# Fitting a helical minibinder to ribosomal protein uL18

A protein surface rich in lysine and arginine poses an awkward chemical problem. Its charged side chains are flexible and well hydrated, so a binder must repay the cost of displacing water with well-placed charges, hydrogen bonds and nonpolar packing. The bacterial large ribosomal subunit protein uL18 presented such a site, a stretch of β-sheet bordered by basic helices and loops.

The target sequence was: MIDVISHKNKQYTKRRLRSKKHLKSSAERPRLIVTKTNKYIYAQVIDDSNHTVICSISSVSKEMADKKLGKDIESAKVLGTAIAKKLKSKKIDKVVFDRNGYQYHGKIKALADSCREGGIQF

The starting design, a 69-residue minibinder, was: SDRDRYIRMLRSMVEGFNLPFISDREIRAIVEQVIRRIAEGSEPPSGREITDLLSRALAEYLDRRDDDQ

Structure prediction before any mutation:
């Protein structure tokens, strides 16, 4: 078990390190990170060079209150569109998408796809 | 001190989320939770790890608050 996990972790870590090398964030290409909890989904765009949040959106954000968002795929799509709009208003066209250890499917993929449809490159 | 620098940085990050109905007391509680996790670690976290710790702590706090409503 430990030896097998160690070998898998070494290969997985190597691929993740190469992926994270391409995920290196900056003010020109900040990091879009997605987190989900039991009750909500939120996304934030972070400049890791100076440790600031450029913008954020969540299912409980004030601007989303009238949409009555939850944690389903449709809510993830709405949030992806909203974060893309916020990024465009700040003249940011490119981000590094950080799936935060989640698998790239379902709600995470839905948010990312909607963000791309909003004109954000990653 | 490093602690004070972390506190100012973390507060700025939480305030940047622009979440409705989050009080200054709640911001302080979240920041203190992250500071405790940093202090309990055997190695100082990188700037990215600090950002991830805060994002996680905020999400967990909001989830608990919604359960207690």
């Amino acid at each position: 078990m430990i030896d097998v996990i160690s070998h898998k972790n070494k290969q997985y870590t190597k691929r993740r390190l190469r992926s994270k090398k391409h995920l290196k964030s900056s003010a020109e290409r900040p990091r879009l990170i997605v987190t989900k909890t039991n009750k909500y989904i939120y996304a934030q765009v972070i400049d890791d060079s100076n440790h600031t949040v450029i913008c954020s959106i969540s299912s409980v954000s004030k601007e989303m209150a009238d949409k009555k968002l939850g944690k389903d795929i449709e809510s993830a799509k709405v949030l992806g569109t909203a974060i893309a709009k916020k990024l465009k208003s700040k003249k940011i066209d490119k981000v590094v998408f950080d799936r935060n250890g989640y698998q790239y499917h379902g709600k995470i993929k839905a948010l990312a796809d909607s963000c791309r449809e909003g004109g954000i490159q990653f | 001190s490093d602690r004070d620098r972390y506190i100012r940085m973390l507060r700025s990050m939480v305030e940047g989320f622009n979440l409705p109905f989050i009080s200054d007391r709640e911001i302080r509680a979240i920041v203190e939770q992250v500071i405790r996790r940093i202090a309990e670690g055997s190695e100082p976290p990188s700037g990215r790890e600090i950002t991830d710790l805060l994002s996680r702590a905020l999400a967990e706090y909001l989830d608990r608050r919604d359960d207690d409503q």

The structures and all changes in binding were computed, with none measured in the laboratory. Each mutant was made from the running best and compared with it, and a swap was carried forward only if the mutant ranked higher.

## Helix 3 along the sheet and its basic borders

Under D67E, predicted binding to the target was essentially unaffected. The binder's D67, near the end of helix 3, had formed a salt bridge with target K39. The longer glutamate only grazed target N38, and the pose shifted. Binder D66 lost a backbone hydrogen bond to K39, while binder L19 and F21 gained packing against target Y42 and V60, respectively. These changes may have offset one another, and the starting design remained the running best.

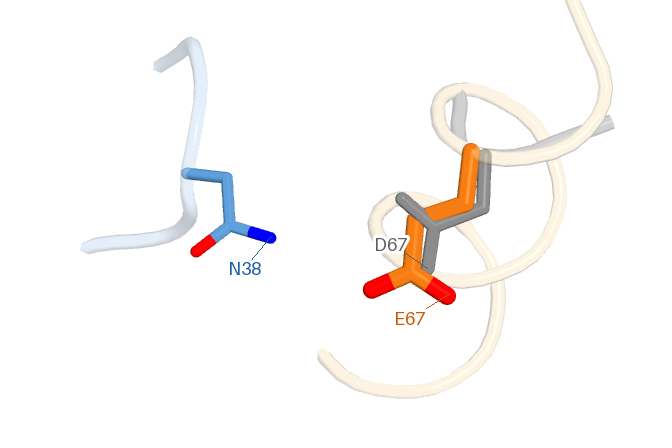
D67E is shown near target N38, with the old binder laid onto the new pose, the old side chain in gray, the new one in orange and the target in blue. Throughout, dashed lines are the polar contacts of just the one model drawn; the text follows the consensus of the predictions, so the two can differ.

With D52E introduced, the computed affinity held steady. Binder D52 had paired with target R31 while lying close to the like charge of target D98. In the shifted pose, glutamate left both and only brushed target N100. Relief of the repulsion may have balanced the lost salt bridge, or a negative charge in this basic neighborhood may have sufficed. Aspartate was retained.

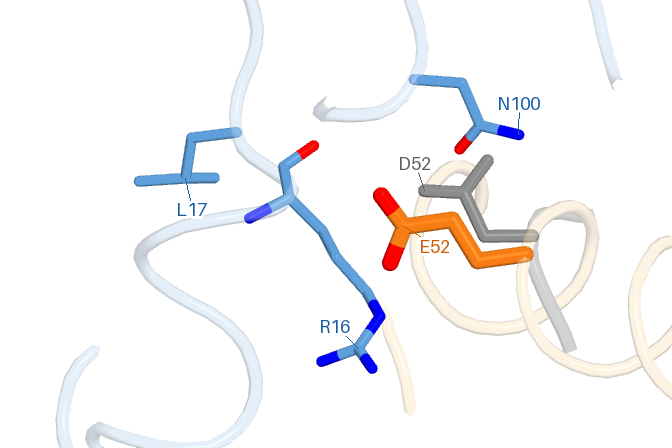
D52E is shown with target R16, L17 and N100, with the old binder laid onto the new pose.

The predicted effect of R48W was neutral. Binder R48 had made a salt bridge to target D98 but also rested against target R31, another positive charge. Tryptophan spread its ring across target K20, L23 and R31, illustrating that the hydrocarbon stems of basic residues can serve as packing surfaces. Binder D52 gained a salt bridge to target K20, while binder D66 lost its backbone hydrogen bond to target K39. The exchange appeared even, and the swap was set aside.

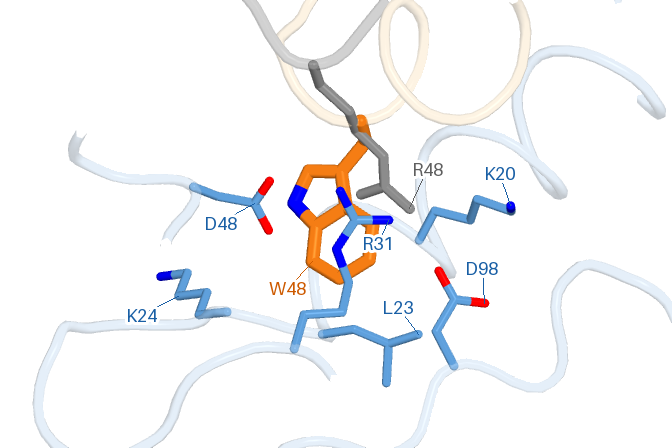
R48W is shown among target K20, L23, K24, R31, D48 and D98.

Under R48Y, modelled binding was again about the same. Tyrosine gave up arginine's attraction and repulsion alike and lay against target K20, L23, R31 and D48. As the pose moved, binder L19 reached target Y42, but binder P20 left target K62 and the hydrogen bond from binder D66 to target K39 disappeared. This aromatic side chain brought no net benefit either, so R48 stayed.

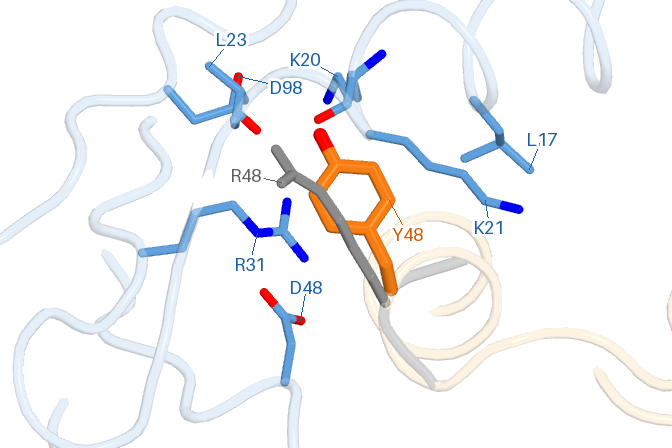
R48Y is shown with target residues including K20, L23, R31 and D48, with the old binder laid onto the new pose.

With T51L introduced, the predicted affinity fell. Binder T51 had packed against I46 on the target's sheet, where a more hydrophobic residue might have seemed welcome. The mutant could not be placed reliably on the target, however, so its contacts offered no explanation. Leucine branches farther from the backbone than threonine and may have been the wrong shape for the space. The swap was dropped.

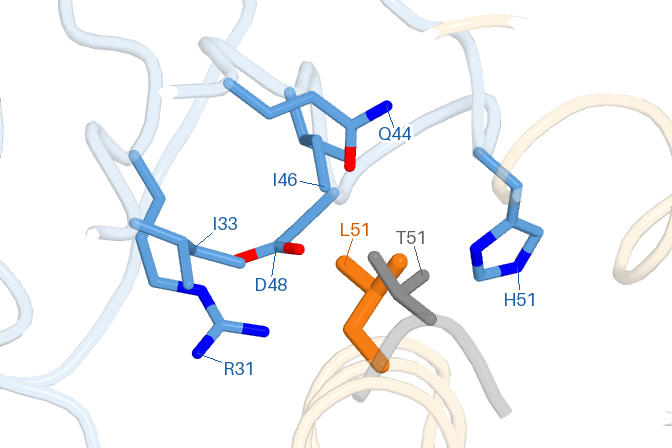
T51L is shown with target R31, I33, Q44, I46, D48 and H51.

The computed effect of D66P was negligible. Binder D66 had met target K39 through packing and a backbone hydrogen bond, whereas proline made no lasting contact. Elsewhere, binder R48 gained packing against target L23. Proline usually disrupts a helix, but so near the end of the chain there was probably little structure to lose. The running best was unchanged.

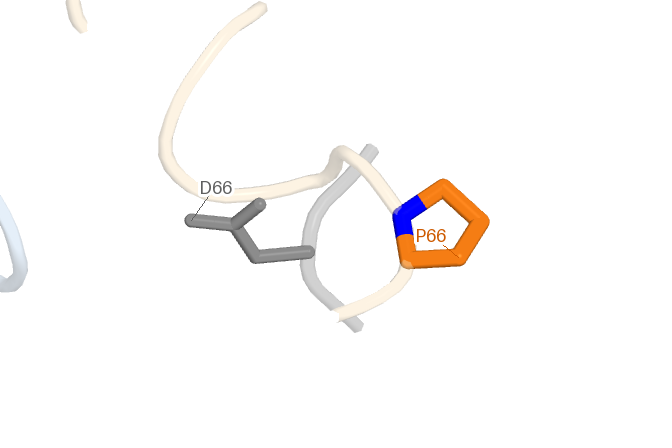
D66P is shown with the old binder laid onto the new pose and no target residue close enough to draw.

Under the paired swaps L58Y and L62I, expected binding stayed level. Binder L58 had only skimmed target Y42, and the larger tyrosine packed against that ring. At binder position 62, a glancing contact with target Y40 became an equally faint one with Y42. The added aromatic packing did not yield a better design in this combination, and neither swap was kept.

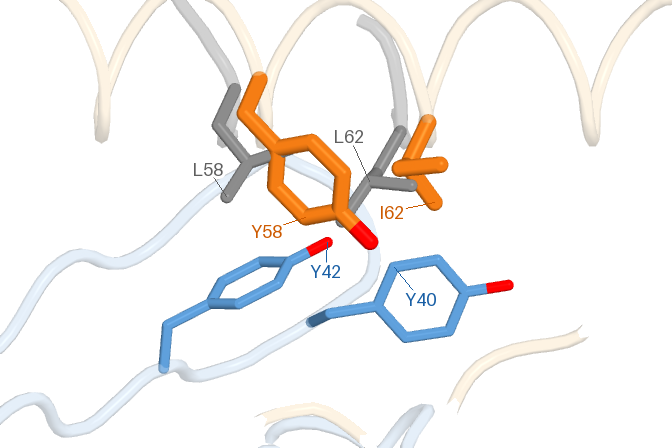
L58Y and L62I are shown beside target Y40 and Y42.

With R48M introduced, the modelled affinity held steady. Methionine surrendered the salt bridge to target D98, escaped the repulsion from target R31 and settled against target K20, L23 and R31. In the shifted pose, binder D52 gained packing with target L17 and a salt bridge with K20. Tryptophan, tyrosine and methionine had each matched arginine, suggesting that this position did not require a charge. R48 remained.

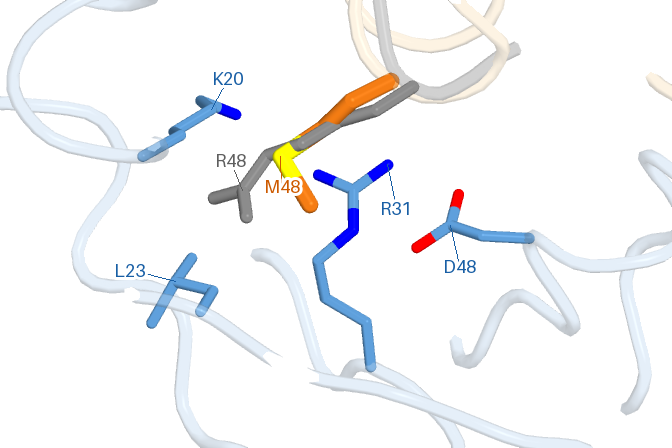
R48M is shown with target K20, L23, R31 and D48, with the old binder laid onto the new pose.

## The loop after helix 1 and the surface of helix 2

The predicted effect of N18G was favorable. In the binder's loop, N18 had made only marginal contact with target S56, but glycine formed a hydrogen bond from backbone to backbone with target K62. The pose shifted, and neighboring binder F17 gained packing against target I57 and S58 and a backbone hydrogen bond to S61. In exchange, binder M9 left target H51, binder P20 left K62, and binder D66 lost its hydrogen bond to target K39.

Glycine can adopt backbone angles that are costly for other residues, which probably let the loop fit the target more closely. This mutant became the running best.

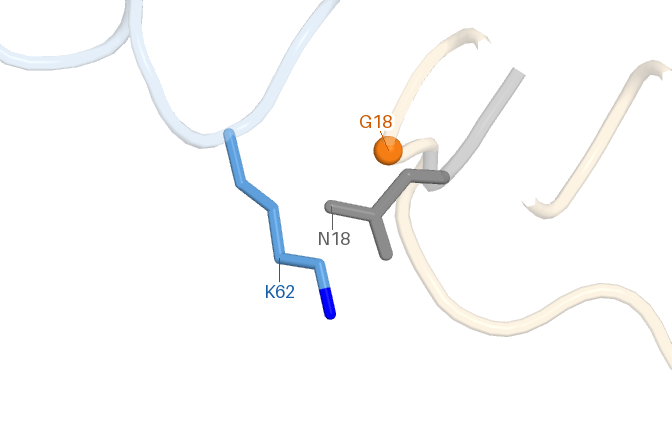
N18G is shown beside target K62, with the old binder laid onto the new pose.

Under E32S, computed binding was better. Neither glutamate nor serine at this position in binder helix 2 held a consistent contact with the target, so the contacts did not explain the gain. The swap was carried forward alongside N18G.

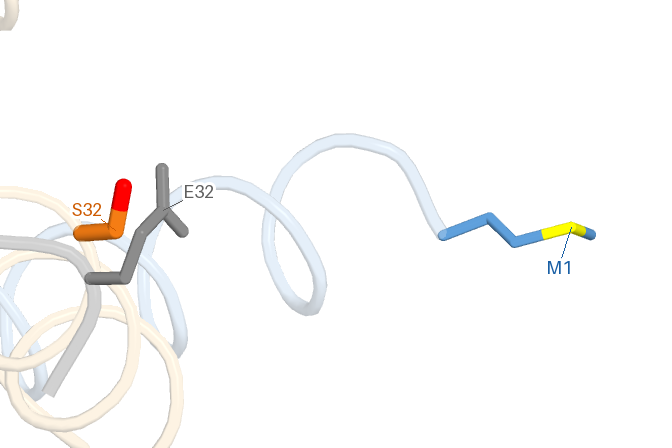
E32S is shown with target M1.

## Helices 1 and 3 at the center of the interface

With S55Q introduced, the predicted affinity fell sharply. In the running best, binder S55 had hydrogen-bonded to target Q44. Glutamine instead bonded to target T35 and pressed against Q44, contacts that looked reasonable in themselves. A plausible reading was that helix 3 lay too close to the sheet here to accommodate a longer polar side chain without strain. Serine was retained.

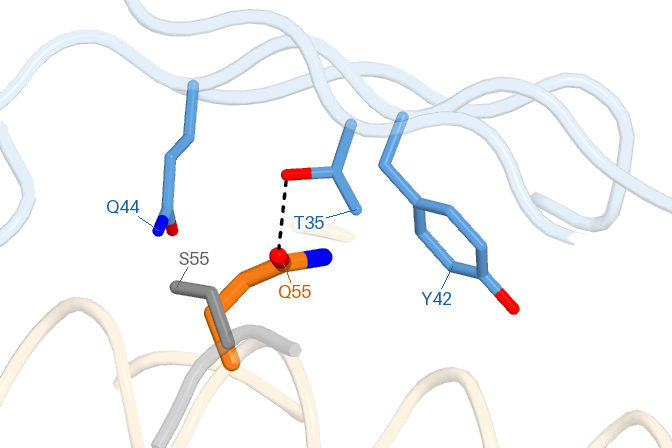
S55Q is shown with target T35, Y42 and Q44.

The combined effect of G16A and T51I on modelled binding was favorable. Alanine preserved the backbone hydrogen bond from binder position 16 to target S56 and may have stabilized helix 1. Isoleucine kept threonine's packing against target I46 and extended it to target H51. Binder R56 also came near the like charge of target R16.

Unlike leucine, isoleucine shares threonine's branch at the β-carbon, which could explain why it was accommodated. Neither swap was tested alone, however, so the credit belonged to the pair. Both entered the running best.

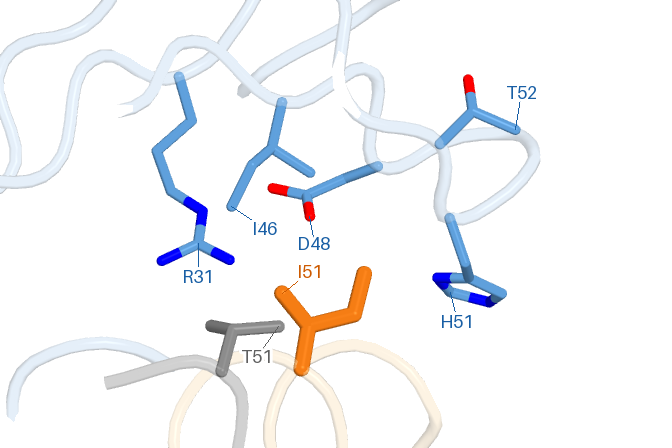
T51I is shown with target R31, I46, D48, H51 and T52.

Under M9F, predicted binding was worse. Binder M9 no longer had a regular partner on the target, and phenylalanine restored a contact with target H51. That contact did not account for the loss, although the rigid ring might have disturbed the binder's own packing or crowded binder I51, which also touched H51. Methionine stayed.

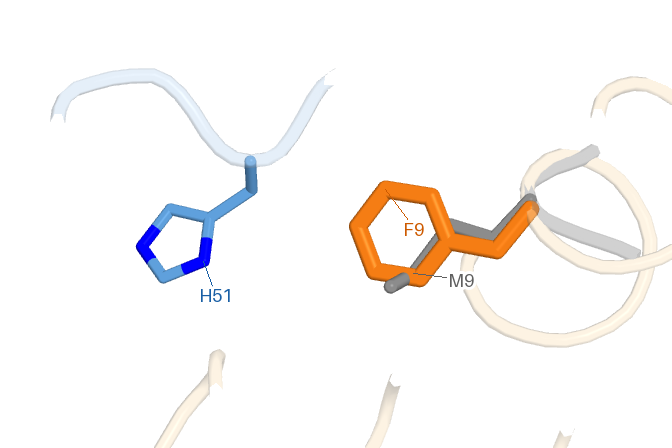
M9F is shown beside target H51.

With D52S introduced, the computed affinity dropped steeply. Binder D52 by then formed salt bridges with both target K20 and R31, despite the nearby target D98. Neutral serine could make neither, and no trustworthy arrangement of the complex emerged. Since glutamate had been tolerated in the starting design, negative charge seemed the likeliest requirement, though the two swaps had been made in different backgrounds. D52 was kept.

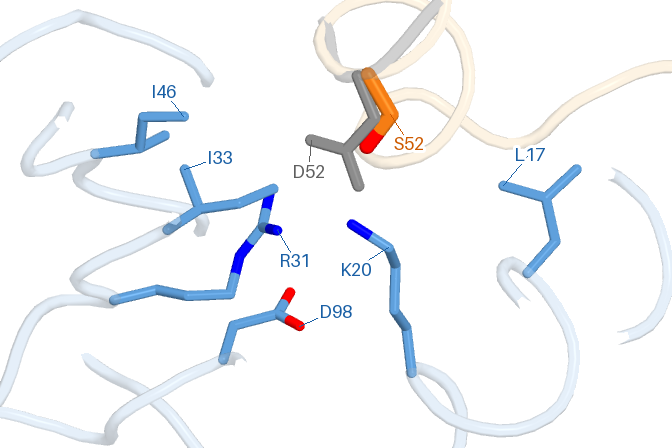
D52S is shown with target L17, K20, R31, I33, I46 and D98, with the mutant laid onto the earlier design's pose.

The predicted effect of F17A was strongly unfavorable. Binder F17 had nestled against target Y42, Q44, S56, I57 and S58 and made backbone hydrogen bonds to S56 and S61. Alanine kept only the bond to S61, and distant binder D66 lost its packing against target K39. The ring apparently served as an anchor across adjacent strands, a span that a methyl group could not cover. The swap was rejected.

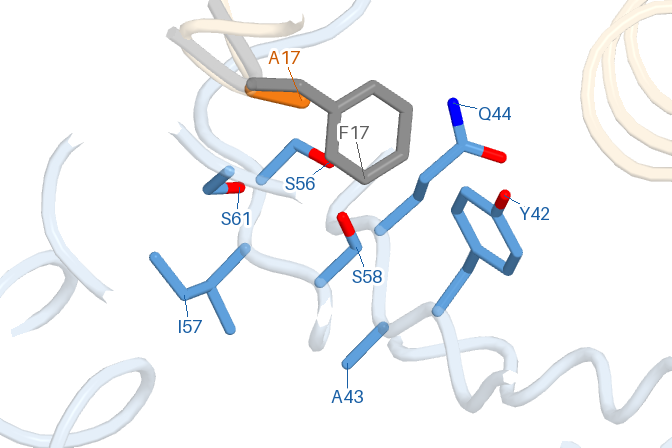
F17A is shown with target Y42, A43, Q44, S56, I57, S58 and S61.

## Around the rim of the interface

Under M9F and E60R together, expected binding was far worse. Binder M9 had lacked a stable target contact, and binder E60 had only grazed target T37. The mutant's position on the target was too uncertain to interpret. Reversing a negative charge near a basic surface may have compounded the penalty seen with M9F alone, but E60R was not tested separately. Neither swap was carried forward.

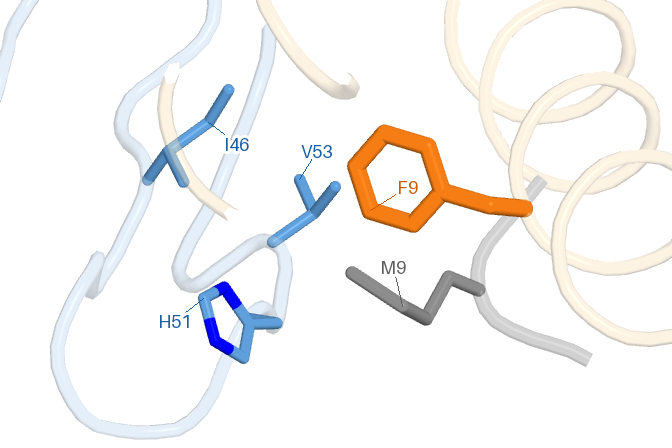
M9F from the double mutant is shown with target I46, H51 and V53.

With R37Q introduced, the modelled affinity scarcely moved. R37, in binder helix 2, had hydrogen-bonded to target T13, whereas glutamine found no regular partner. Binder P20 also lost its packing against target V60, and binder R56 moved away from the like charge of target R16. The hydrogen bond was perhaps worth little, or reduced repulsion covered the losses. The running best kept R37.

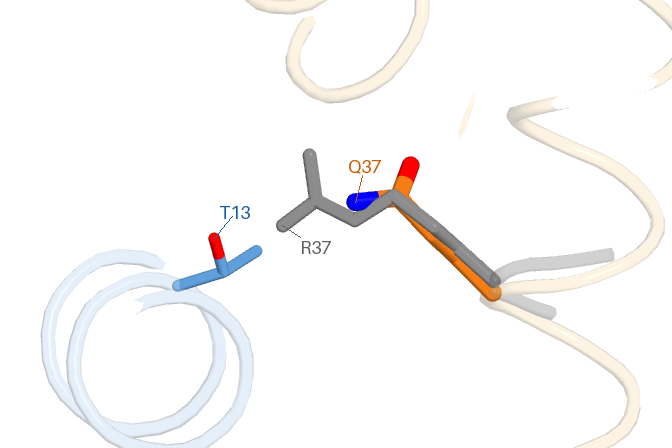
R37Q is shown near target T13.

The computed effect of A16R was neutral. The new binder arginine retained alanine's backbone hydrogen bond to target S56, lay against target V53 and added hydrogen bonds to the backbone of target V53 and I54. Immobilizing and partly dehydrating a long charged side chain may have cost as much as those contacts returned. Alanine remained.

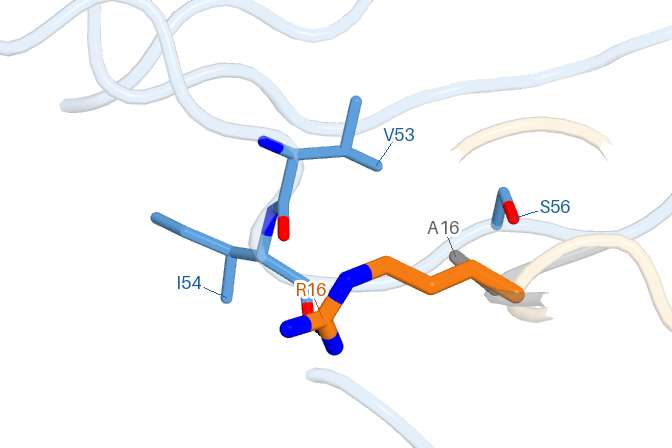
A16R is shown with target V53, I54 and S56.

Under P20Y, predicted binding was much worse. P20, in the binder's loop, had rested on target V60, but tyrosine made no sustained contact. The backbone hydrogen bond between binder G18 and target K62 disappeared, as did those from binder R56 and D63 to the backbone of target K36 and K39, respectively. Proline's rigidity had probably held the loop in a shape that also helped seat helix 3. The swap was discarded.

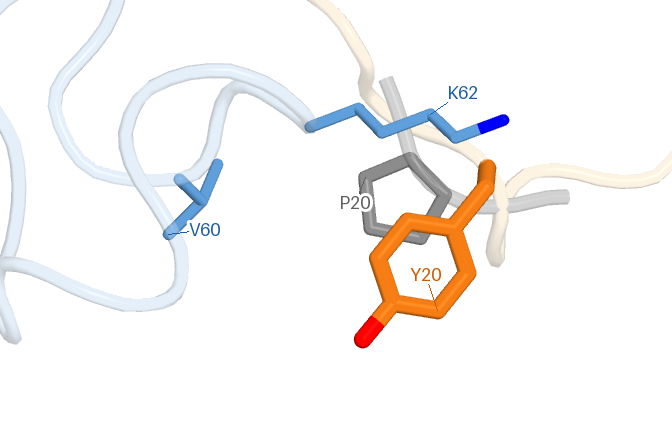
P20Y is shown with target V60 and K62.

## The interface as a whole

The best design carried G16A, N18G, E32S and T51I. It was predicted to bind far better than the starting design, and its interface was modelled with confidence.

Its sequence was: SDRDRYIRMLRSMVEAFGLPFISDREIRAIVSQVIRRIAEGSEPPSGREIIDLLSRALAEYLDRRDDDQ

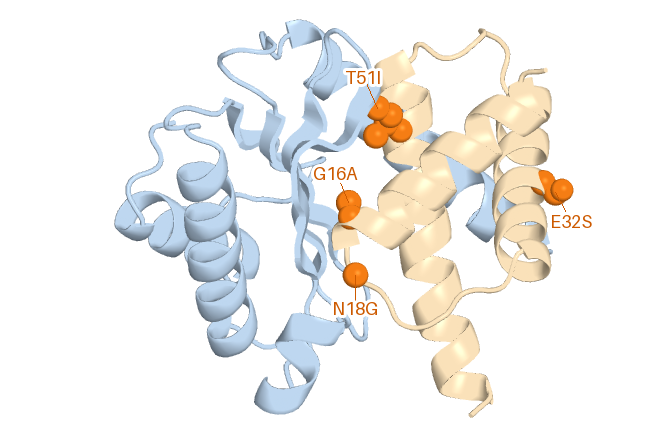
The whole final complex is shown with the target in pale blue, the binder in pale orange and the side chains that differ from the start as orange spheres.

The predictions favored a binder that held uL18 in two places. One was the end of helix 1 and its following loop, with an aromatic F17 across the target's sheet, a glycine at position 18 bonding to the backbone of target K62, and a rigid P20 against target V60. The other was the middle of helix 3, with an acidic residue at position 52 near target K20 and R31 and a small polar S55 facing target Q44. Binder position 51 appeared to prefer a β-branched side chain against target I46, and isoleucine there was favored in combination with A16. Serine at binder position 32 helped for reasons the contacts did not reveal.

Binder positions 37, 48, 58, 62, 66 and 67 tolerated the swaps tried without benefiting from them. The predictions weighed against removing the ring at 17, replacing the proline at 20 with tyrosine, neutralizing 52 or lengthening 55. They also disfavored leucine at 51 and phenylalanine at 9, especially when the latter came with arginine at 60. Added bulk and extra contacts alone were not enough: the modelled target favored a closely fitted loop, an aromatic anchor and a well-placed negative charge.